# Tuning a minibinder against a PIN-like domain protein

The target is a PIN-like domain-containing protein from Anaerobutyricum hallii; the sequence here may be one domain of it. The site is mostly helical and mixes nonpolar side chains with polar and charged ones.

Target sequence: MINYLIDSENIGTKWISYLDENIEELDKAFLFYTDASKSISCKELSVLFSFIHQLETIHCQNGTANALDFQLVSYLGYLIRMDTKSTYCILSKDKGYDVVVNFWKEKGIHIYRCEKFIEELELKQIQDVSKLKENSPATNLDFVKNILPVPVPAKKKNLLPPLGSLLSLKKNNPTLKRITEIVQCTASSNEVKALFHSSFGKKQGAKYYQKIEKHLRKYYNEV

Starting minibinder, 89 residues: MSEKERQEEEVELYEEQIEGLGELIEFLKKIGADEEDIRKLRRLRRRMLRILRIAKKRPLPKPLNVEFVNSQEKADELYLEVRRRRARQ

Modelled complex:
Amino acid sequence: MINYLIDSENIGTKWISYLDENIEELDKAFLFYTDASKSISCKELSVLFSFIHQLETIHCQNGTANALDFQLVSYLGYLIRMDTKSTYCILSKDKGYDVVVNFWKEKGIHIYRCEKFIEELELKQIQDVSKLKENSPATNLDFVKNILPVPVPAKKKNLLPPLGSLLSLKKNNPTLKRITEIVQCTASSNEVKALFHSSFGKKQGAKYYQKIEKHLRKYYNEV
Amino acid sequence: MSEKERQEEEVELYEEQIEGLGELIEFLKKIGADEEDIRKLRRLRRRMLRILRIAKKRPLPKPLNVEFVNSQEKADELYLEVRRRRARQ
């Protein structure tokens, strides 16, 4: 579980896209704002609705310079007292918080500051995913893959009976085409099960999987 | 079948598909897949979750049904592309 503390005067509305990508169901977010804080656009608001139930807003008193920062850090201490096992993340580009982060790290608290916000680049990358492999030259992405060696599961050795007969599906059936692609592109029966769950739901996915499970285990050498 | 029963079946299916995508993301983490690919799948799952929350309160407008289906298909295609790239290595 991560508790996010958001310095909205420092980072504006960039926390919205950051949390949209990173927030999980048990996480909480605490938005610290003043009367001088920036407005949220309609586009940003539509994104925010997906995690708004995890968001608490804290109106900070206006005051001297750093008034928001002092109130944020004060509230951080309160939250840590209530739950010392959670992780705490300060969303701000202000390195001044690093003194606070180090103070709590020395006391055994899982805490960090995040300063990288890549909202617009991430949206563009999602739209470009289908294009990258067709025309991409060797890139930093290929270099990263070489630094982080990930075992590729062994290729299949055995033949698989025609899936159409096993599933009682016609050759032209779009479901059979999709199942065939899943089986050809994966390396284990557990992956196939998860993809059937994702593609068809738990009930229908389980029905298809049960019909071919034994043949998949032989196909992937998992017997 | 009533409109309420159809809505409840749609919500159940969408919950199951989101759960299945969660399992795929965990699998990629276990095999040490590229963080870029994992983040893209999480974003698609998050978009699907946003639509699911609307579906729990009211029958989905058709554009939101289409957006959910497209996001689910895009997530499965991305997962399979990650696996194809790794199979070639």
């Amino acid at each position: 579980m991560i508790n996010y503390l958001i310095d909205s005067e420092n980072i504006g509305t960039k926390w919205i896209s950051y949390l949209d990508e990173n927030i999980e169901e048990l996480d909480k977010a605490f938005l610290f704002y003043t009367d001088a804080s920036k407005s949220i656009s309609c586009k940003e608001l539509s994104v925010l609705f997906s995690f708004i139930h995890q968001l608490e807003t804290i109106h900070c008193q206006n005051g001297t310079a750093n008034a928001l920062d002092f109130q944020l850090v004060s509230y951080l201490g309160y939250l840590i007292r209530m739950d010392t096992k959670s992780t705490y993340c300060i969303l701000s580009k202000d390195k001044g918080y690093d003194v606070v982060v180090n103070f709590w790290k020395e006391k055994g608290i899982h805490i960090y500051r995040c300063e990288k916000f890549i909202e617009e680049l991430e949206l563009k990358q999602i739209q470009d995913v289908s294009k990258l492999k067709e025309n991409s030259p060797a890139t930093n992405l290929d270099f990263v893959k070489n630094i982080l060696p990930v075992p590729v599961p062994a290729k299949k050795k055995n033949l698989l009976p025609p899936l159409g007969s096993l599933l009682s599906l016609k050759k032209n059936n779009p479901t059979l085409k999709r199942i065939t692609e899943i089986v050809q592109c994966t390396a284990s029966s557990n992956e196939v099960k998860a993809l059937f769950h994702s593609s068809f739901g738990k009930k229908q996915g389980a029905k298809y999987y049960q019909k071919i499970e034994k043949h998949l285990r032989k196909y992937y050498n998992e017997v | 079948m009533s409109e309420k029963e159809r809505q409840e079946e749609e919500v159940e299916l969408y919950e199951e598909q989101i759960e299945g995508l969660g399992e795929l993301i965990e699998f990629l983490k276990k095999i040490g897949a590229d963080e870029e690919d994992i983040r893209k799948l999480r974003r698609l799952r998050r978009r699907m979750l946003r639509i699911l929350r609307i579906a729990k309160k009211r029958p989905l407008p058709k554009p939101l049904n289409v957006e959910f289906v497209n996001s689910q298909e895009k997530a499965d295609e991305l997962y399979l592309e990650v696996r194809r790239r790794r199979a070639r290595q």

All structures and outcomes here come from computational predictions assessed at the binding interface, not from measurements. Each round alters the current lead, the best design so far, and is compared with it.

## Round 1

Q: Binder L24, in helix 1, rests against target A194 and L195. What does L24→Y do?

A: The modelled interaction gets much weaker, and the starting design stays. The variant cannot be placed reliably on the target. This nonpolar patch probably suits leucine better than a larger, more polar side chain.

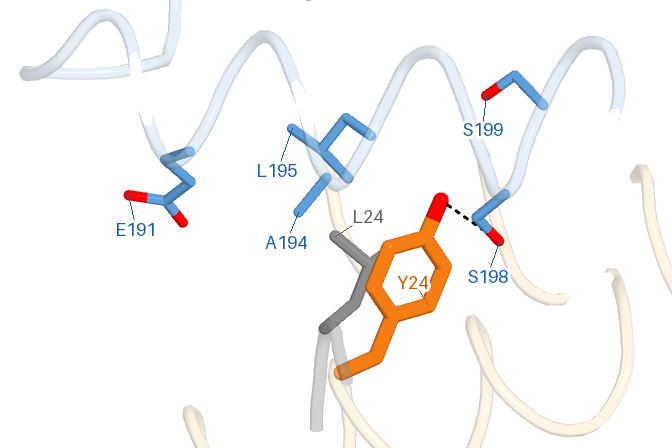
L24→Y near target A194 and L195, with the old side chain gray, the new one orange and target residues blue. Only one of the repeated predictions is pictured each time, with dashes for its possible hydrogen bonds; the text follows the consensus of the predictions, so the two can differ.

## Round 2

Q: In helix 3, binder Y79 hydrogen-bonds to target E191 and leans on L195. How does Y79→L fare?

A: Predicted binding is sharply reduced, so tyrosine stays. No dependable bound arrangement emerges. Leucine lacks both the ring and the hydroxyl, and either loss could matter.

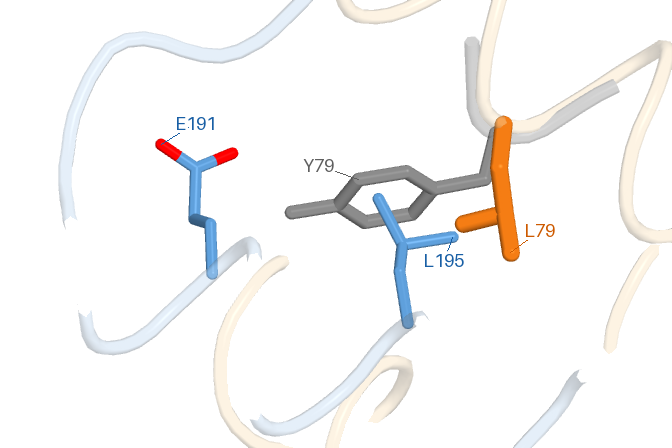
Y79→L laid onto the earlier pose, beside target E191 and L195.

## Round 3

Q: Binder R42, in helix 2, has no consistent target contact. What follows from R42→K?

A: Predicted binding is essentially unchanged, and the substitution is not kept. Lysine finds no regular partner either, and binder R83 stops packing against target E191. Preserving the charge at an unengaged position probably disturbs little.

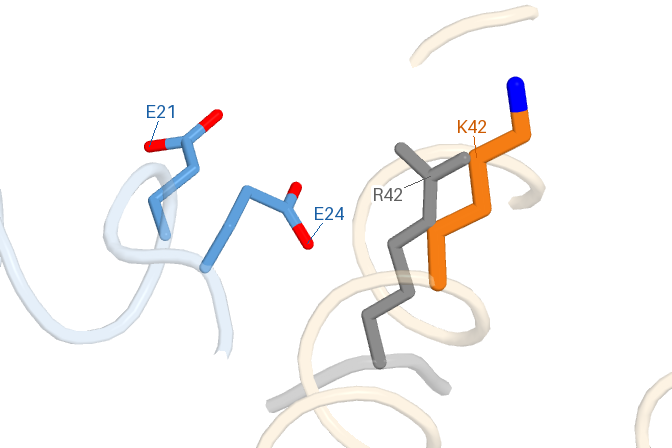
R42→K with target E21 and E24.

## Round 4

Q: Binder L24 touches target A194 and L195, while binder R42 has no regular partner. What about L24→R + R42→P?

A: The modelled interaction becomes far weaker, and both are discarded. The binder's placement is uncertain. Arginine may force a bulky, charged group onto a nonpolar patch, and proline may disrupt helix 2, but their effects cannot be separated.

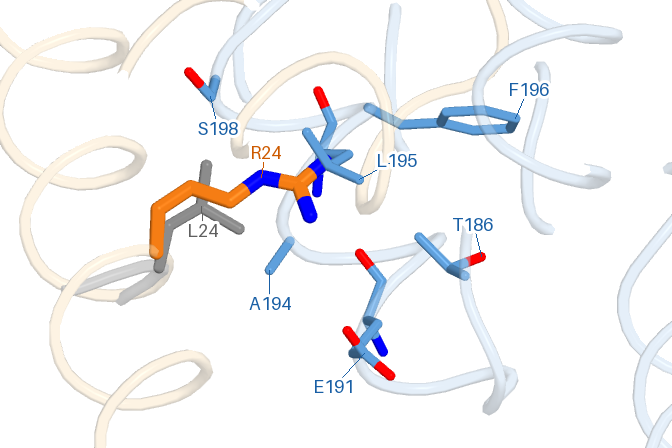
L24→R with target E191, A194, L195 and S198.

## Round 5

Q: Binder D34 lies in a loop, without lasting target contact. What is the effect of D34→F?

A: Predicted binding stays about level, and the current lead stands. Phenylalanine also goes unpartnered, which may explain the indifference. The binder shifts, and its R50 loses a salt bridge to target D20 and contact with S50.

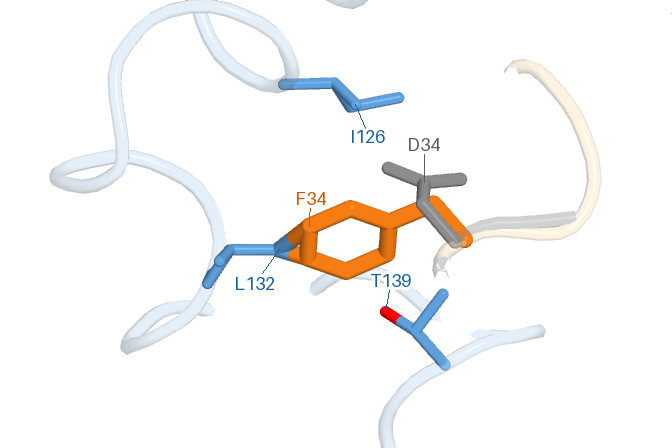
D34→F with target I126, L132 and T139, the old binder laid onto the new pose.

## Round 6

Q: Binder E16, in helix 1, lies against target G201 and K202, with backbone-mediated hydrogen bonds to H197 and K202. What does E16→D bring?

A: The modelled interaction gets stronger, making this the current lead. Aspartate keeps the same contacts, while the binder moves and its R46 meets target E21 and N22. The shorter acid may allow a better overall fit.

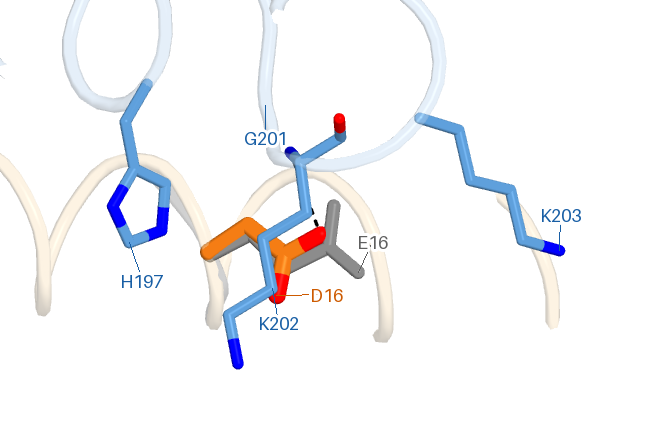
E16→D with target H197, G201, K202 and K203, overlaid in the new pose.

## Round 7

Q: Binder R42 still lacks a steady partner on the target. How does R42→V compare?

A: Predicted binding is about the same, so arginine remains. Valine is equally unengaged; the binder shifts and its R46 loses contact with target E21. As with lysine, the position seems tolerant.

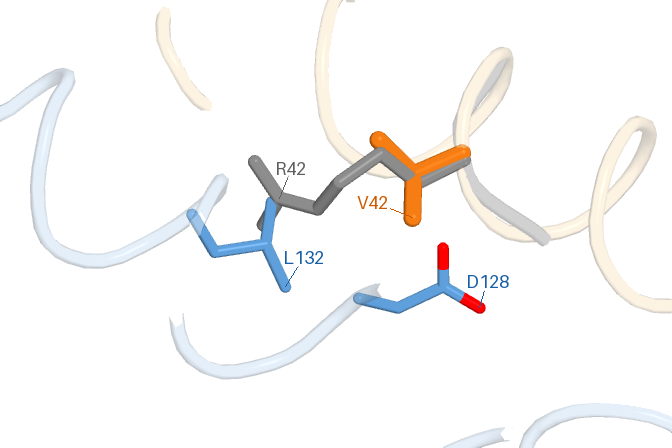
R42→V with target D128 and L132, overlaid in the new pose.

## Round 8

Q: Binder F27, in helix 1, sits against target E191. What happens with F27→I?

A: Predicted binding is improved, and the substitution is carried forward. Isoleucine still touches E191. As the binder resettles, its Q17 picks up a hydrogen bond to the backbone of target S198, and its R46 leaves target N22. A smaller nonpolar side chain may seat helix 1 more comfortably.

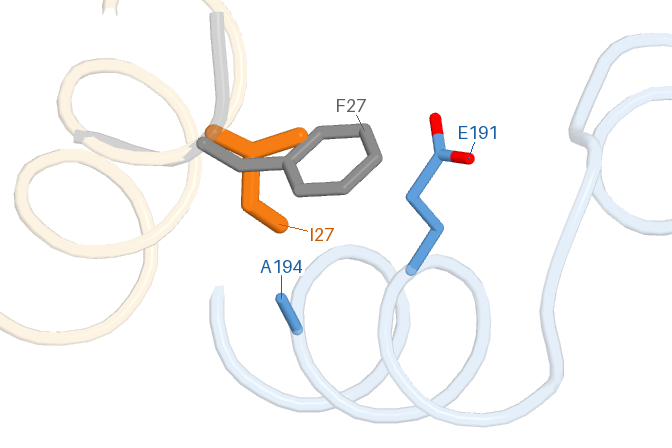
F27→I with target E191 and A194, overlaid in the new pose.

## Round 9

Q: Binder E73, in helix 3, only grazes target R178. What comes of E73→M?

A: The modelled interaction gets weaker, so glutamate stays. Methionine also just brushes R178, and the binder shifts. The contacts explain little, though a longer-range attraction between opposite charges may be lost.

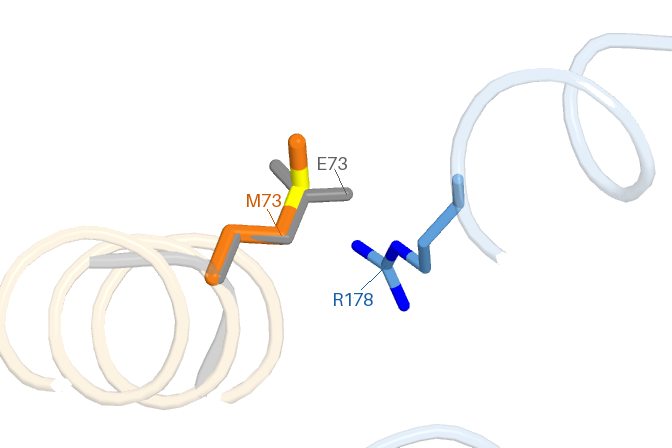
E73→M with target R178, overlaid in the new pose.

## Round 10

Q: Binder L64, in helix 3, presses against target F49. How does L64→I turn out?

A: Predicted binding is greatly reduced, and leucine is retained. No trustworthy placement is found. Isoleucine is the same size but branches nearer the backbone, which may spoil the packing or strain the helix.

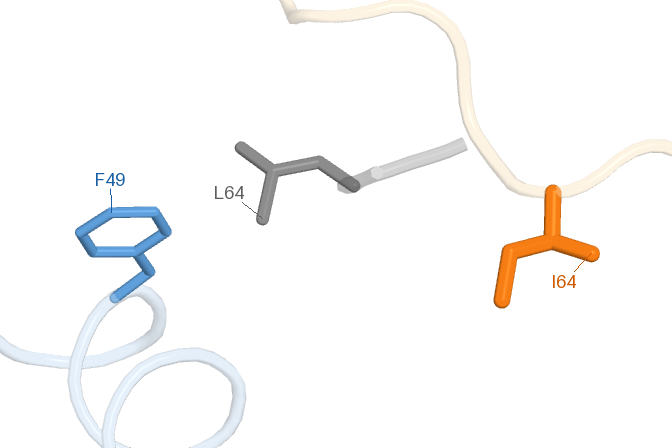
L64→I laid onto the earlier pose, beside target F49.

## Round 11

Q: Binder K74, in helix 3, makes no persistent target contact. What does K74→E do?

A: The modelled interaction gets much weaker, and the substitution is dropped. The bound arrangement is unresolved, and contacts offer no explanation. Reversing the charge might unsettle the binder or repel target E181.

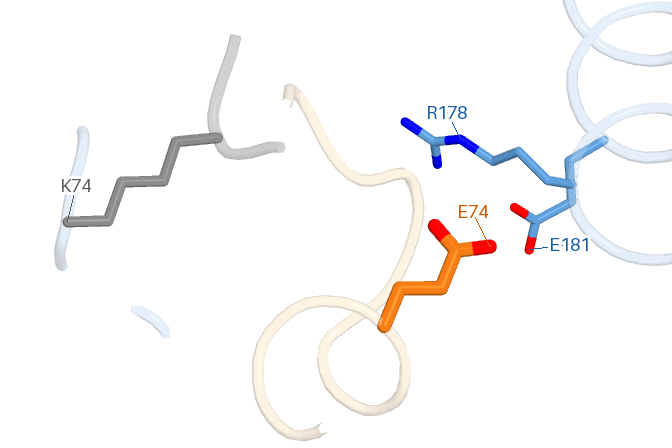
K74→E laid onto the earlier pose, with target R178 and E181.

## Round 12

Q: Binder P63, in helix 3, has no regular target partner. What about P63→G?

A: Predicted binding is effectively unchanged, and proline stays. Glycine adds no contact, and its extra flexibility appears to be tolerated.

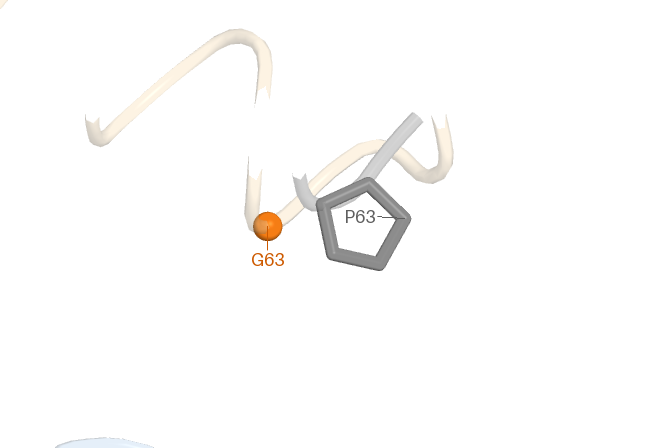
P63→G, with no target residue near enough to draw.

## Round 13

Q: In helix 3, binder E77 sits near the similarly charged target E181, and binder L80 touches target I182. What results from E77→N + L80→M?

A: The modelled interaction gets stronger, and both join the current lead. N77 hydrogen-bonds to target R178, while M80 spans target E181, I182 and C185. The binder shifts: its D76 meets target L195, and its Q17 loses the bond to the target's S198 backbone. Relief of repulsion and broader packing may both help, but neither substitution is tested alone.

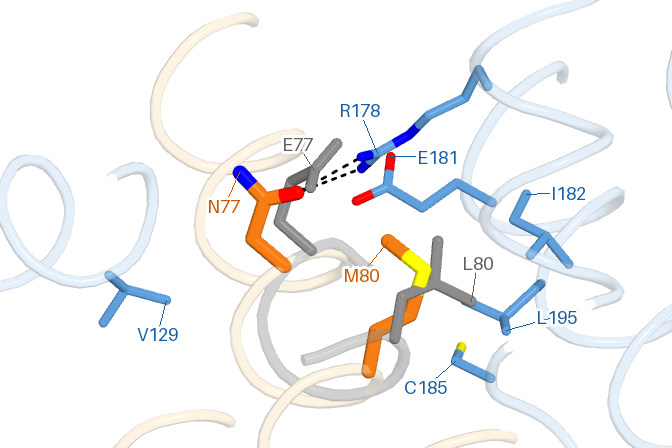
E77→N + L80→M with target R178, E181, I182 and C185.

## Round 14

Q: Binder P63 has no steady target contact in this lead either. How does P63→G fare here?

A: Predicted binding again holds about level, and the substitution is not adopted. Glycine remains unengaged. The binder moves, and its R46 trades a salt bridge with target D20 for a hydrogen bond to the E21 backbone, perhaps an even exchange.

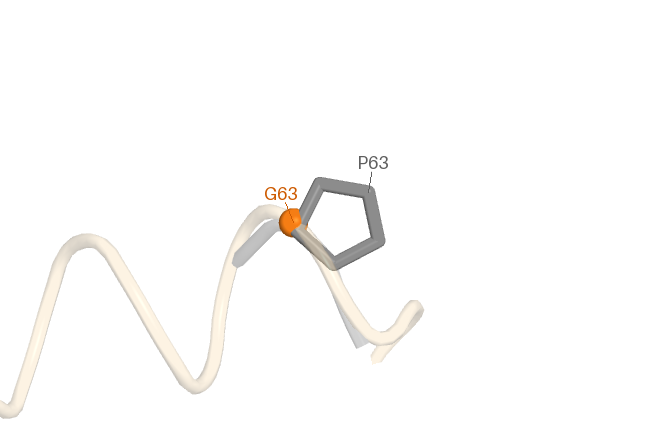
P63→G overlaid in the new pose, with no target residue in drawing range.

## Round 15

Q: Binder Q89, in the terminal loop, lightly brushes target P149. What follows from Q89→V?

A: The modelled interaction is about as strong as before, so glutamine stays. Valine makes no lasting contact, suggesting this end contributes little. The binder shifts, its R50 gaining a hydrogen bond to the target backbone at I23 and its R46 losing one at D20.

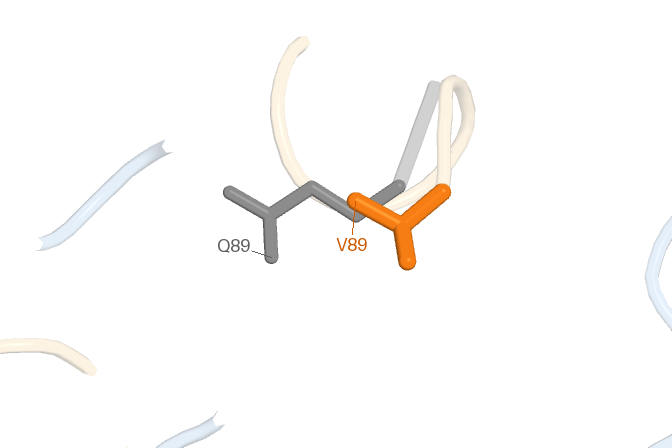
Q89→V overlaid in the new pose, with no target residue close enough to show.

## The resulting design

The best design carries E16→D + F27→I + E77→N + L80→M. Its predicted binding is greatly improved over the start, and its interface is modelled with confidence.

Final sequence: MSEKERQEEEVELYEDQIEGLGELIEILKKIGADEEDIRKLRRLRRRMLRILRIAKKRPLPKPLNVEFVNSQEKADNLYMEVRRRRARQ

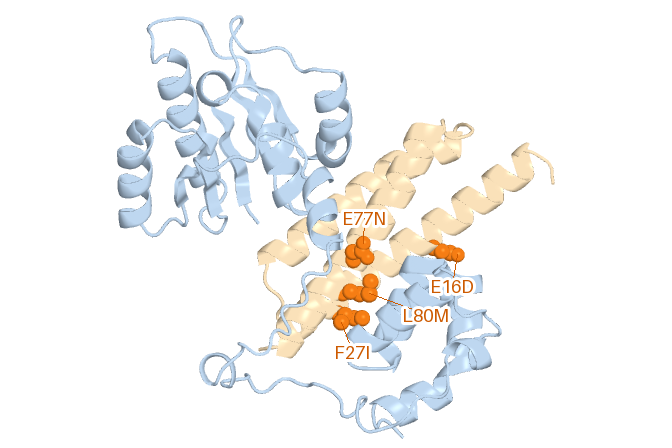
The final complex, with the target pale blue, the binder pale orange and the substituted side chains as orange spheres.

## What this target wants

The predictions favor binder helices 1 and 3 gathered around the target stretch from E191 to S199. On helix 1, they prefer a short acid at 16, leucine at 24 against target A194 and L195, and isoleucine over phenylalanine at 27. On helix 3, they favor tyrosine at 79 and, as a pair, neutral, polar N77 with flexible, nonpolar M80.

Complementary charges surround this core in the model, though these binder positions go untested: E12 and E19 pair with target K203 and K202, D76 with target R178, R83 with target E191, and R43, R46 and R50 with target D20.

The predictions argue against bulky polar residues at binder position 24, leucine at 79, isoleucine at 64, methionine at 73 and glutamate at 74. The single substitutions tried at 34, 42, 63 and 89 make little difference, but K74 shows that a position without steady target contact can still matter.